Student: A leucine stands out on one helix of this site, among small and charged neighbours. The target is the transcription factor Pcc1 from Giardia intestinalis: MSSGKHFSGALTLALSSSEEVDVLVKSLQGGVSLDAADTVTFSVEDTTVTVLIRASTLKQLRKMYGSYCEAADLVLETISRLGKTTIKN

The starting binder is a nanobody, numbered sequentially rather than by an antibody scheme: QVQLVESGGGLVQAGGSLRLSCAASGSISGVFHAGWYRQAPGKQRELVATILPLDYILYADSVKGRFTISRDNAKNTVYLQMNSLKPEDTAVYYCRHVDNKDFSFSQYWGQGTQVTVSS

Modelled complex:
């Protein structure tokens, strides 16, 4: 990738279980289409998920960060309300 | 700009079945969440079934084994098949879509469809 300005931010989510991590990471990965200049990297240590967001502009970074926060909030609320689940794949 | 229209509700006897549909008017891309909620008189709206990205499906304990959520992407339609209906399933059922197009988190609700299960 050609070098240029990039801007990054991270979300750190300390979760309760490996199942919760799996649901969250898969939901966030499956629910977003990225521009070629943007990247999102997921890393997991124990049950802590870090979402590293990289964008070519600060405006784009702000949009992505906000969207991932809202998406994570929705997924975690959904798991809390419904408990254990029927999973495809 | 997106409108959700529920259909398929009605009156049914206990043990019966209904199939709810939620059709989206217009193009939806980046669907993050499709779900069915219900609200019985005097109760708070509750999530019943949802499809998360990668077809990750969740159900409330009260409906597991009886209700099935599905979607037809070609028709922009989400379904709830309700079998073995009980009087306690009586409620207004609402569909919800959450879209994450261009990182713009938007949610849409249908108008609701009444389901009444008589004993």
């Amino acid at each position: 990738m050609s070098s240029g300005k990039h801007f990054s931010g991270a979300l750190t989510l300390a979760l309760s279980s490996s199942e919760e991590v799996d649901v969250l990471v898969k939901s966030l990965q499956g629910g977003v289409s990225l521009d070629a200049a943007d990247t999102v990297t997921f890393s997991v240590e124990d049950t802590t998920v870090t979402v590293l967001i990289r964008a070519s502009t600060l405006k784009q970074l702000r949009k992505m960060y906000g969207s991932y926060c809202e998406a994570a909030d929705l997924v975690l609320e959904t798991i809390s309300r419904l408990g254990k689940t029927t999973i495809k794949n | 700009q997106v409108q959700l229209v529920e259909s398929g509700g009605g009156l049914v006897q206990a043990g019966g079945s209904l199939r709810l549909s939620c059709a989206a008017s217009g193009s939806i891309s980046g669907v993050f969440h499709a779900g069915w909620y219900r609200q019985a008189p005097g109760k708070q709206r509750e999530l019943v079934a949802t499809i998360l990205p990668l077809d990750y499906i969740l159900y409330a304990d009260s409906v597991k084994g009886r209700f099935t959520i599905s979607r037809d992407n070609a028709k922009n339609t989400v379904y709830l098949q309700m079998n073995s209906l009980k009087p306690e399933d009586t409620a207004v059922y609402y569909c919800r879509h959450v879209d994450n197009k261009d990182f713009s988190f938007s949610q849409y609700w249908g108008q609701g469809t009444q389901v009444t299960v008589s004993s």

How do they meet?

Tutor: That leucine is the target's L74, and the binder's F32, H33, V98 and F105 gather around it. CDR2 lies along the target's V23 to G31, while F103 in CDR3 reaches the target's V32 and M64. Every structure here is a prediction, and every effect on binding is computed from those models, not measured.

Student: What does F105D do in the binder's CDR3?

Tutor: It ranks far lower than the start, our incumbent. The phenylalanine covers the target's E70, A71 and L74; with aspartate, the complex cannot be modelled reliably. Removing a hydrophobic ring and bringing negative charge near E70 could both hurt.

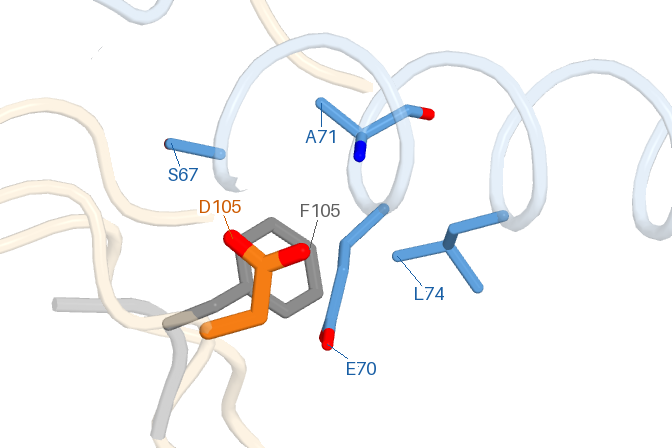
F105D laid onto the earlier pose by target S67, E70, A71 and L74, with the old side chain gray, the new orange and the target blue. Dashes in these pictures mark polar contacts in a single prediction; the text goes by what most predictions agree on, which may be fewer bonds.

Student: And Y56S with L58I, in CDR2?

Tutor: That candidate ranks lower. Tyrosine rests on the target's V23, which serine only grazes. Isoleucine keeps the leucine's contact with target L82 and adds T85. Lost cover over V23 is a plausible cause, but the substitutions are not separated.

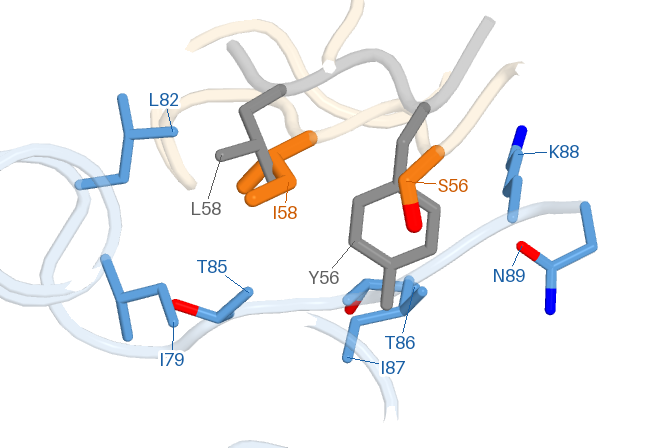
L58I and Y56S near target I79, L82, T85 and I87.

Student: What about Y56W with F105R?

Tutor: The pair ranks below the incumbent. Tryptophan spreads beyond the target's V23 to D22, K26, T86 and K88. Arginine hydrogen-bonds to target S67 but gives up the ring's contacts with E70, A71 and L74, which may outweigh any gain.

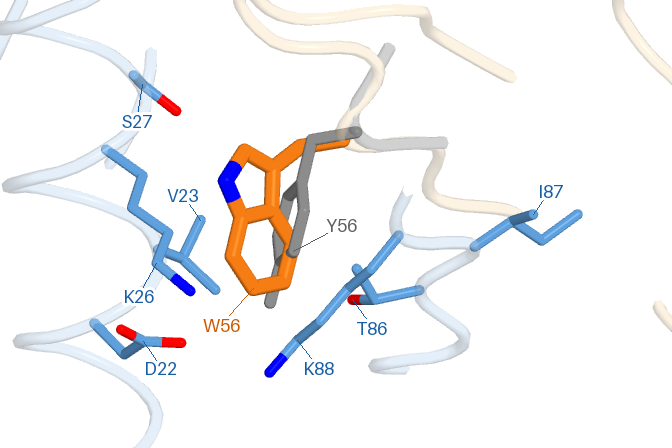
Y56W beside target D22, V23, K26, T86 and K88.

Student: Suppose CDR1 takes F32V.

Tutor: It ranks lower. The binder's ring lies between helices, against target S27, G31, A71, L74 and V75. Valine makes no lasting contact, and the binder moves, with its H33 and V98 leaving L74. Those small target residues seem to leave a hollow that needs bulk.

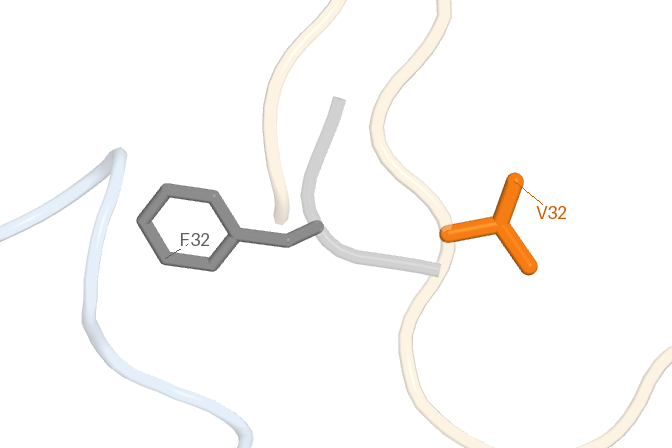
F32V, with the old binder laid onto the new pose and no target residue close enough to draw.

Student: How do L52N in CDR2 and R96Y in CDR3 fare?

Tutor: Together they rank lower. Asparagine replaces the leucine's faint contacts with hydrogen bonds to the target backbone at K26 and S27, while tyrosine loses the arginine's light touch on target L74. The binder's F32 and P53 also leave S27, so the new bonds may come at the expense of fit.

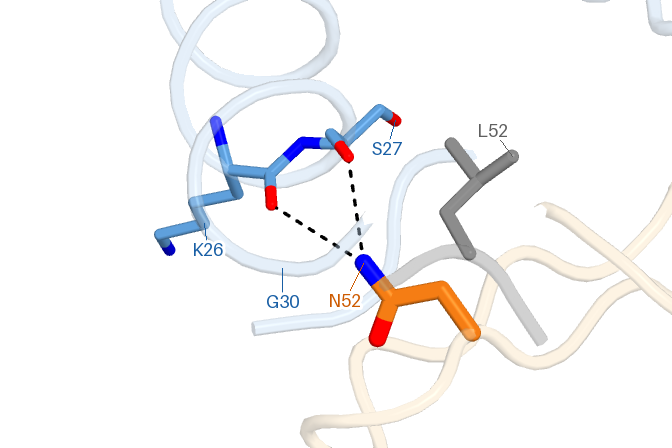
L52N by target K26, S27 and G30, with the old binder laid onto the new pose.

Student: And F105P?

Tutor: Proline ranks lower. It retains the target's E70 but loses A71 and L74. As with aspartate and arginine, the ring's hydrophobic cover is probably missed, and proline may also constrain the loop.

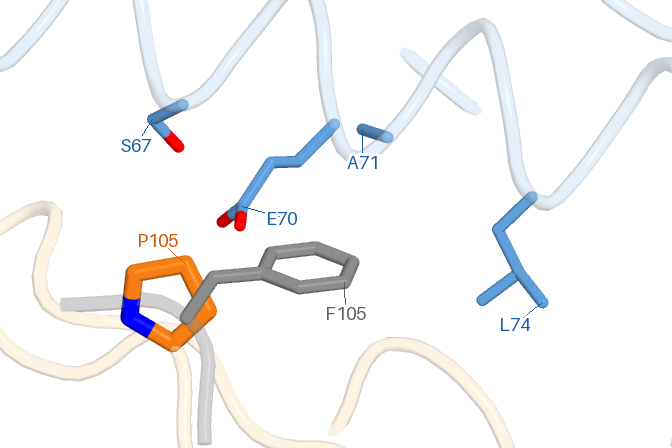
F105P beside target S67, E70, A71 and L74.

Student: What comes of Y56I with V98I?

Tutor: This candidate ranks higher and becomes the incumbent. I56 keeps the target's V23 and adds I87, while I98 stays against target L74 as valine does. Branched hydrocarbon side chains plausibly suit these nonpolar partners, though neither substitution can take the credit alone.

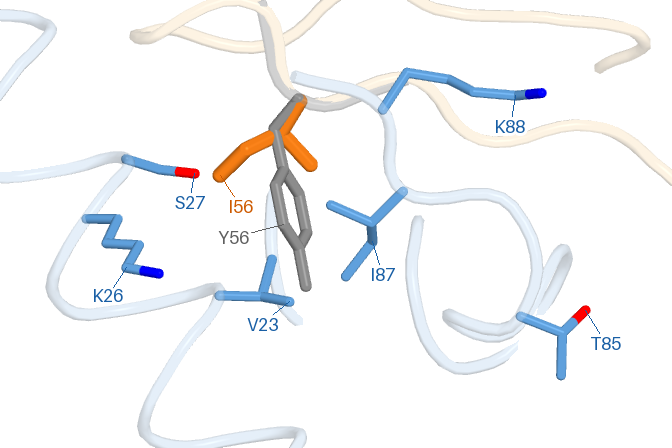
Y56I near target V23, K26 and I87.

Student: Now D55H, L58S and F103Y together?

Tutor: They rank far lower. Histidine loses the aspartate's slight contact with target K88, and serine still meets target L82, with less hydrophobic surface. Tyrosine keeps target M64 and Y68 but leaves K63 and S67 for the loop around S33 and D38. Meanwhile the binder's F32 and P53 lose target G31. Any of these substitutions could be responsible.

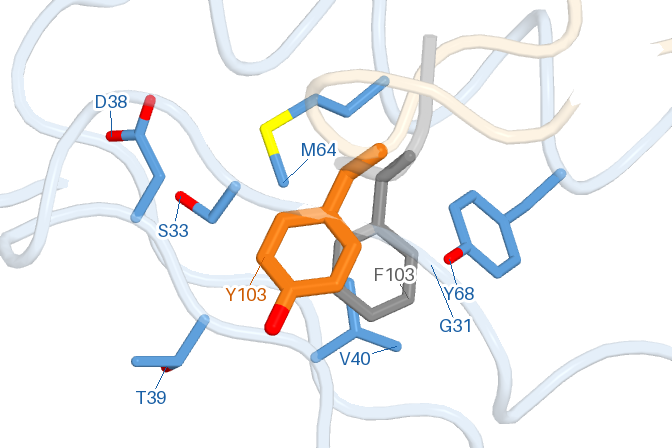
F103Y among target G31, S33, D38, M64 and Y68, with the old binder laid onto the new pose.

Student: What about F103H alone?

Tutor: Histidine ranks lower. It gains hydrogen bonds to the target's S33 and Y68 but loses the phenylalanine's contacts with V32 and K63. The binder's F32 also leaves target L74, and P53 leaves G30 and G31, suggesting that the loop settles at a cost to the centre.

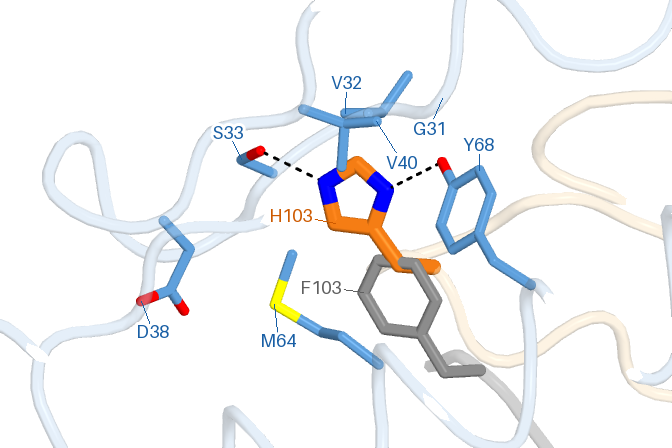
F103H among target G31, V32, S33, M64 and Y68.

Student: And F103N?

Tutor: Asparagine ranks higher, giving a new incumbent. It trades the ring's broad contact for a hold on target S33 and S67, including a hydrogen bond to the S33 backbone. The binder repositions: its H33 moves from target L74 to T78, and its framework residues Y37 and L47 engage target R81. The gain may come from that new seating.

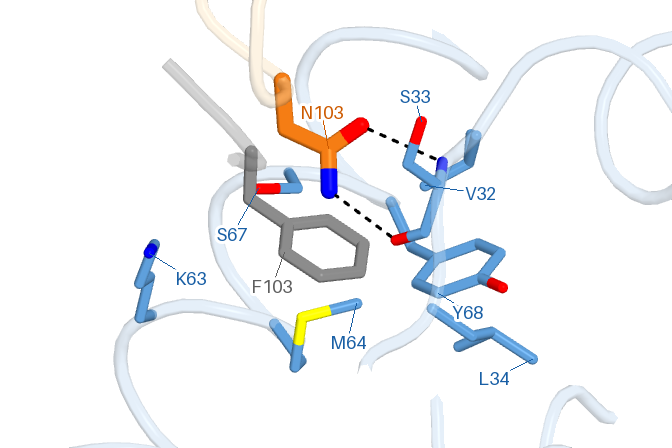
F103N near target V32, S33, M64 and S67.

Student: How does F32I with Y59V do?

Tutor: It ranks far lower, with no dependable model of the complex. F32 fills the space by target G31, A71, L74 and V75, whereas Y59 only brushes target L82. Losing the ring at 32 is the likelier cause, given the valine result.

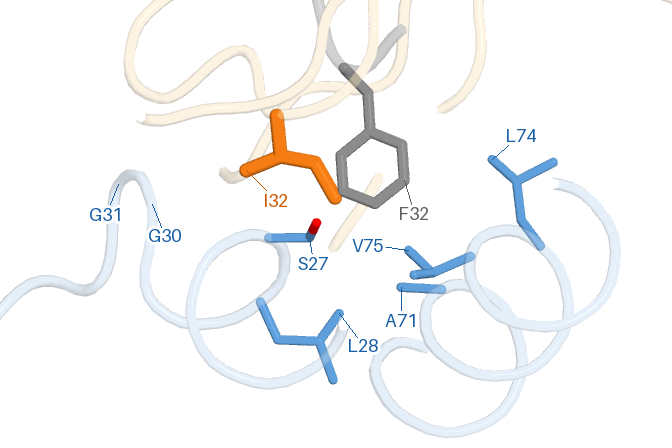
F32I near target G31, A71, L74 and V75.

Student: What of P53A, I57L and R96A?

Tutor: That combination ranks far below the incumbent. Proline fits against the target's S27, G30 and G31, while alanine meets K26 instead. Position 57 stays out of contact. R96A removes a salt bridge that the incumbent makes with target E77, and the binder slides away from R81. Either the proline or that charge pair could matter.

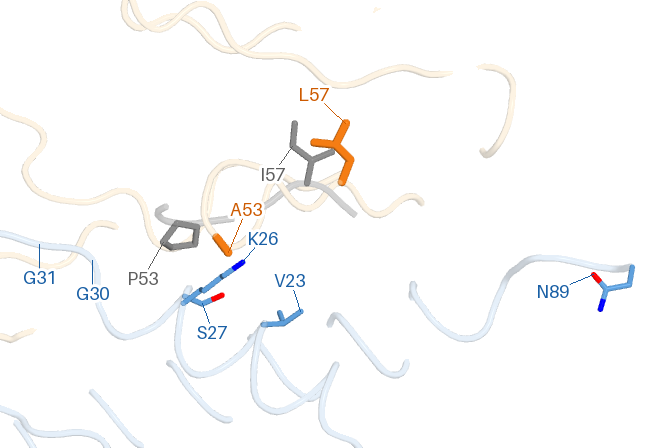
P53A and I57L near target K26, S27, G30 and G31.

Student: And R96Y with I98M?

Tutor: These rank far lower, and the binder's placement is uncertain. Tyrosine cannot reproduce the salt bridge to target E77, and flexible methionine may fit target L74 less well than isoleucine. Without a reliable structure, both are guesses.

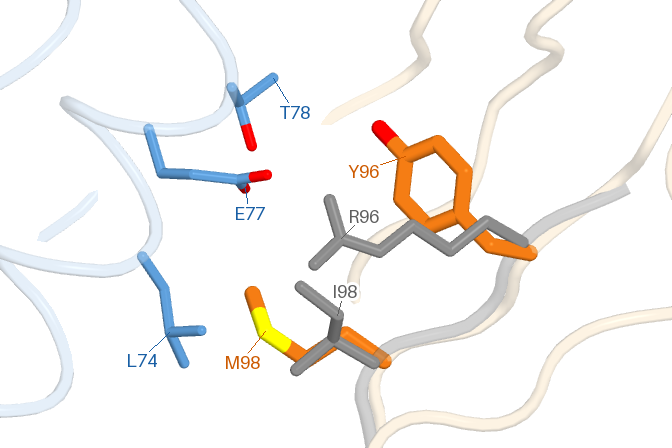
I98M and R96Y laid onto the earlier pose by target L74, E77 and T78.

Student: What does N100I do in CDR3?

Tutor: The candidate ranks far lower. The incumbent's asparagine hydrogen-bonds to the backbone of target G31. Isoleucine lies against target E70 and A71 instead, and the framework loses R81. A polar side chain here probably helps position the loop.

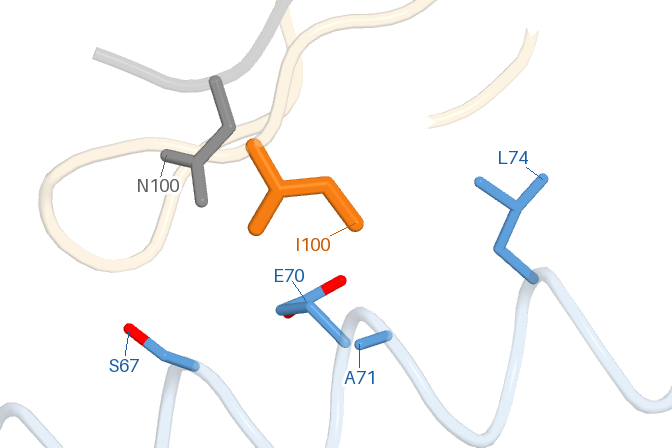
N100I near target S67, E70, A71 and L74, with the old binder laid onto the new pose.

Student: What about I98V, D99Y and N103Y?

Tutor: They rank higher and are carried forward. Valine keeps target L74, and position 99 has no stable contact before or after. Y103 nestles against target V32, L34, K63, M64 and S67, hydrogen-bonding to D38, S67 and the backbone of D35. The binder's H33 regains L74 and N100 bonds to S67, although the framework releases R81.

A ring with a hydroxyl tip seems suited to this mixed pocket. Still, tyrosine is not tested alone, and it sits differently in the lower-ranking candidate with D55H and L58S.

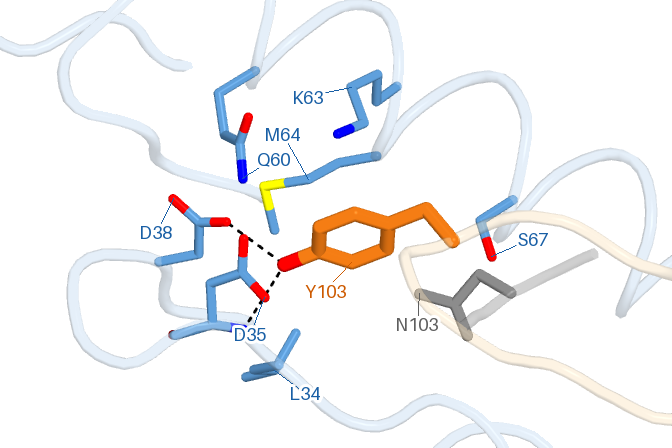
N103Y among target L34, D35, D38, K63, M64 and S67.

Student: And F32Y?

Tutor: Here tyrosine ranks lower. It keeps target G31, A71, L74 and V75 and adds a hydrogen bond to the A71 backbone, but the binder's V98 loses L74. The hydroxyl may crowd a space that phenylalanine already fills.

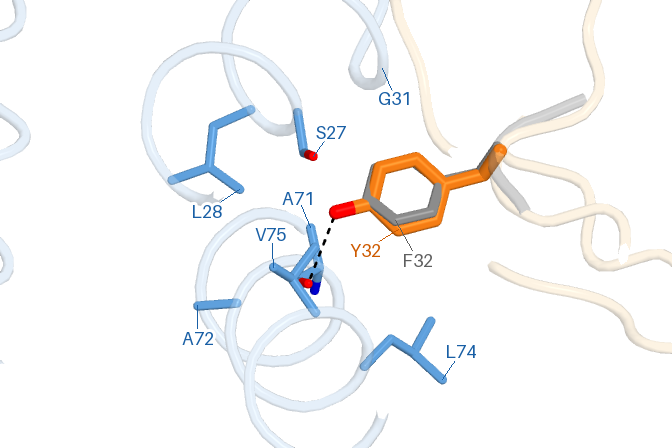
F32Y among target G31, A71, L74 and V75.

Student: How do F32V, L52M and L58I fare?

Tutor: The set ranks far lower. Of the ring's target partners, valine keeps only G31. Methionine firms up the leucine's light contact with target T78, and isoleucine retains target L82. Emptying the hollow probably contributes, since F32V also ranks lower alone.

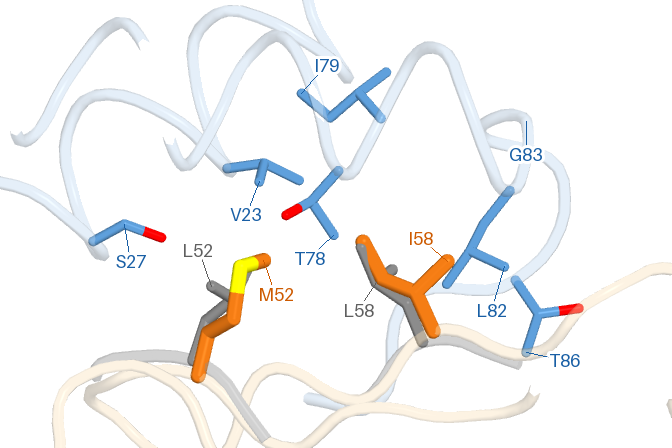
L58I and L52M near target V23, S27, T78 and L82.

Student: And Y103R?

Tutor: Arginine ranks far lower. It stays against target K63, M64 and S67 but loses V32, L34 and the hydrogen bonds to D35 and D38. The nearby aspartates give it no salt bridge, and its charge may sit poorly beside K63.

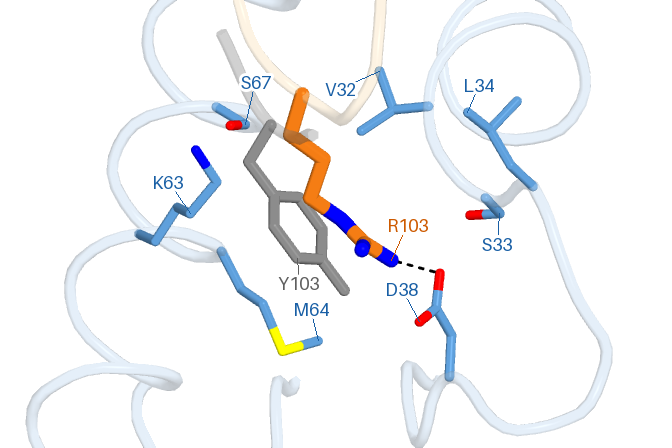
Y103R near target V32, L34, D38, K63, M64 and S67.

Student: Which design comes out on top?

Tutor: The incumbent from I98V, D99Y and N103Y ranks far higher than the start, with a confidently predicted interface. Its net substitutions are Y56I, D99Y and F103Y: QVQLVESGGGLVQAGGSLRLSCAASGSISGVFHAGWYRQAPGKQRELVATILPLDIILYADSVKGRFTISRDNAKNTVYLQMNSLKPEDTAVYYCRHVYNKDYSFSQYWGQGTQVTVSS

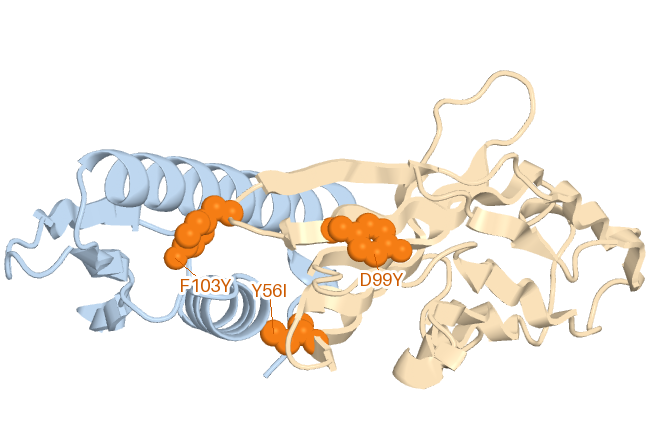
The final complex, with the target pale blue, the binder pale orange and side chains that differ from the start as orange spheres.

Student: So what does this target want from a binder?

Tutor: The predictions favor phenylalanine at binder position 32, between target G31, A71, L74 and V75, and another at 105, over E70 and A71. They favor valine or isoleucine at 98 against target L74, and asparagine at 100 for hydrogen bonding. In CDR2, the best design has P53 against target G30 and G31, I56 on V23 and L58 on L82, though the evidence there comes from combined substitutions.

Position 103 depends on context: asparagine works with a different seating, while the best design's tyrosine reaches the target's D35 and D38. The models argue against shrinking or hydroxylating F32, putting charge or proline at 105, isoleucine at 100, and histidine or arginine at 103. An added hydrogen bond is no guarantee of better predicted binding, especially when it disturbs the hydrophobic centre.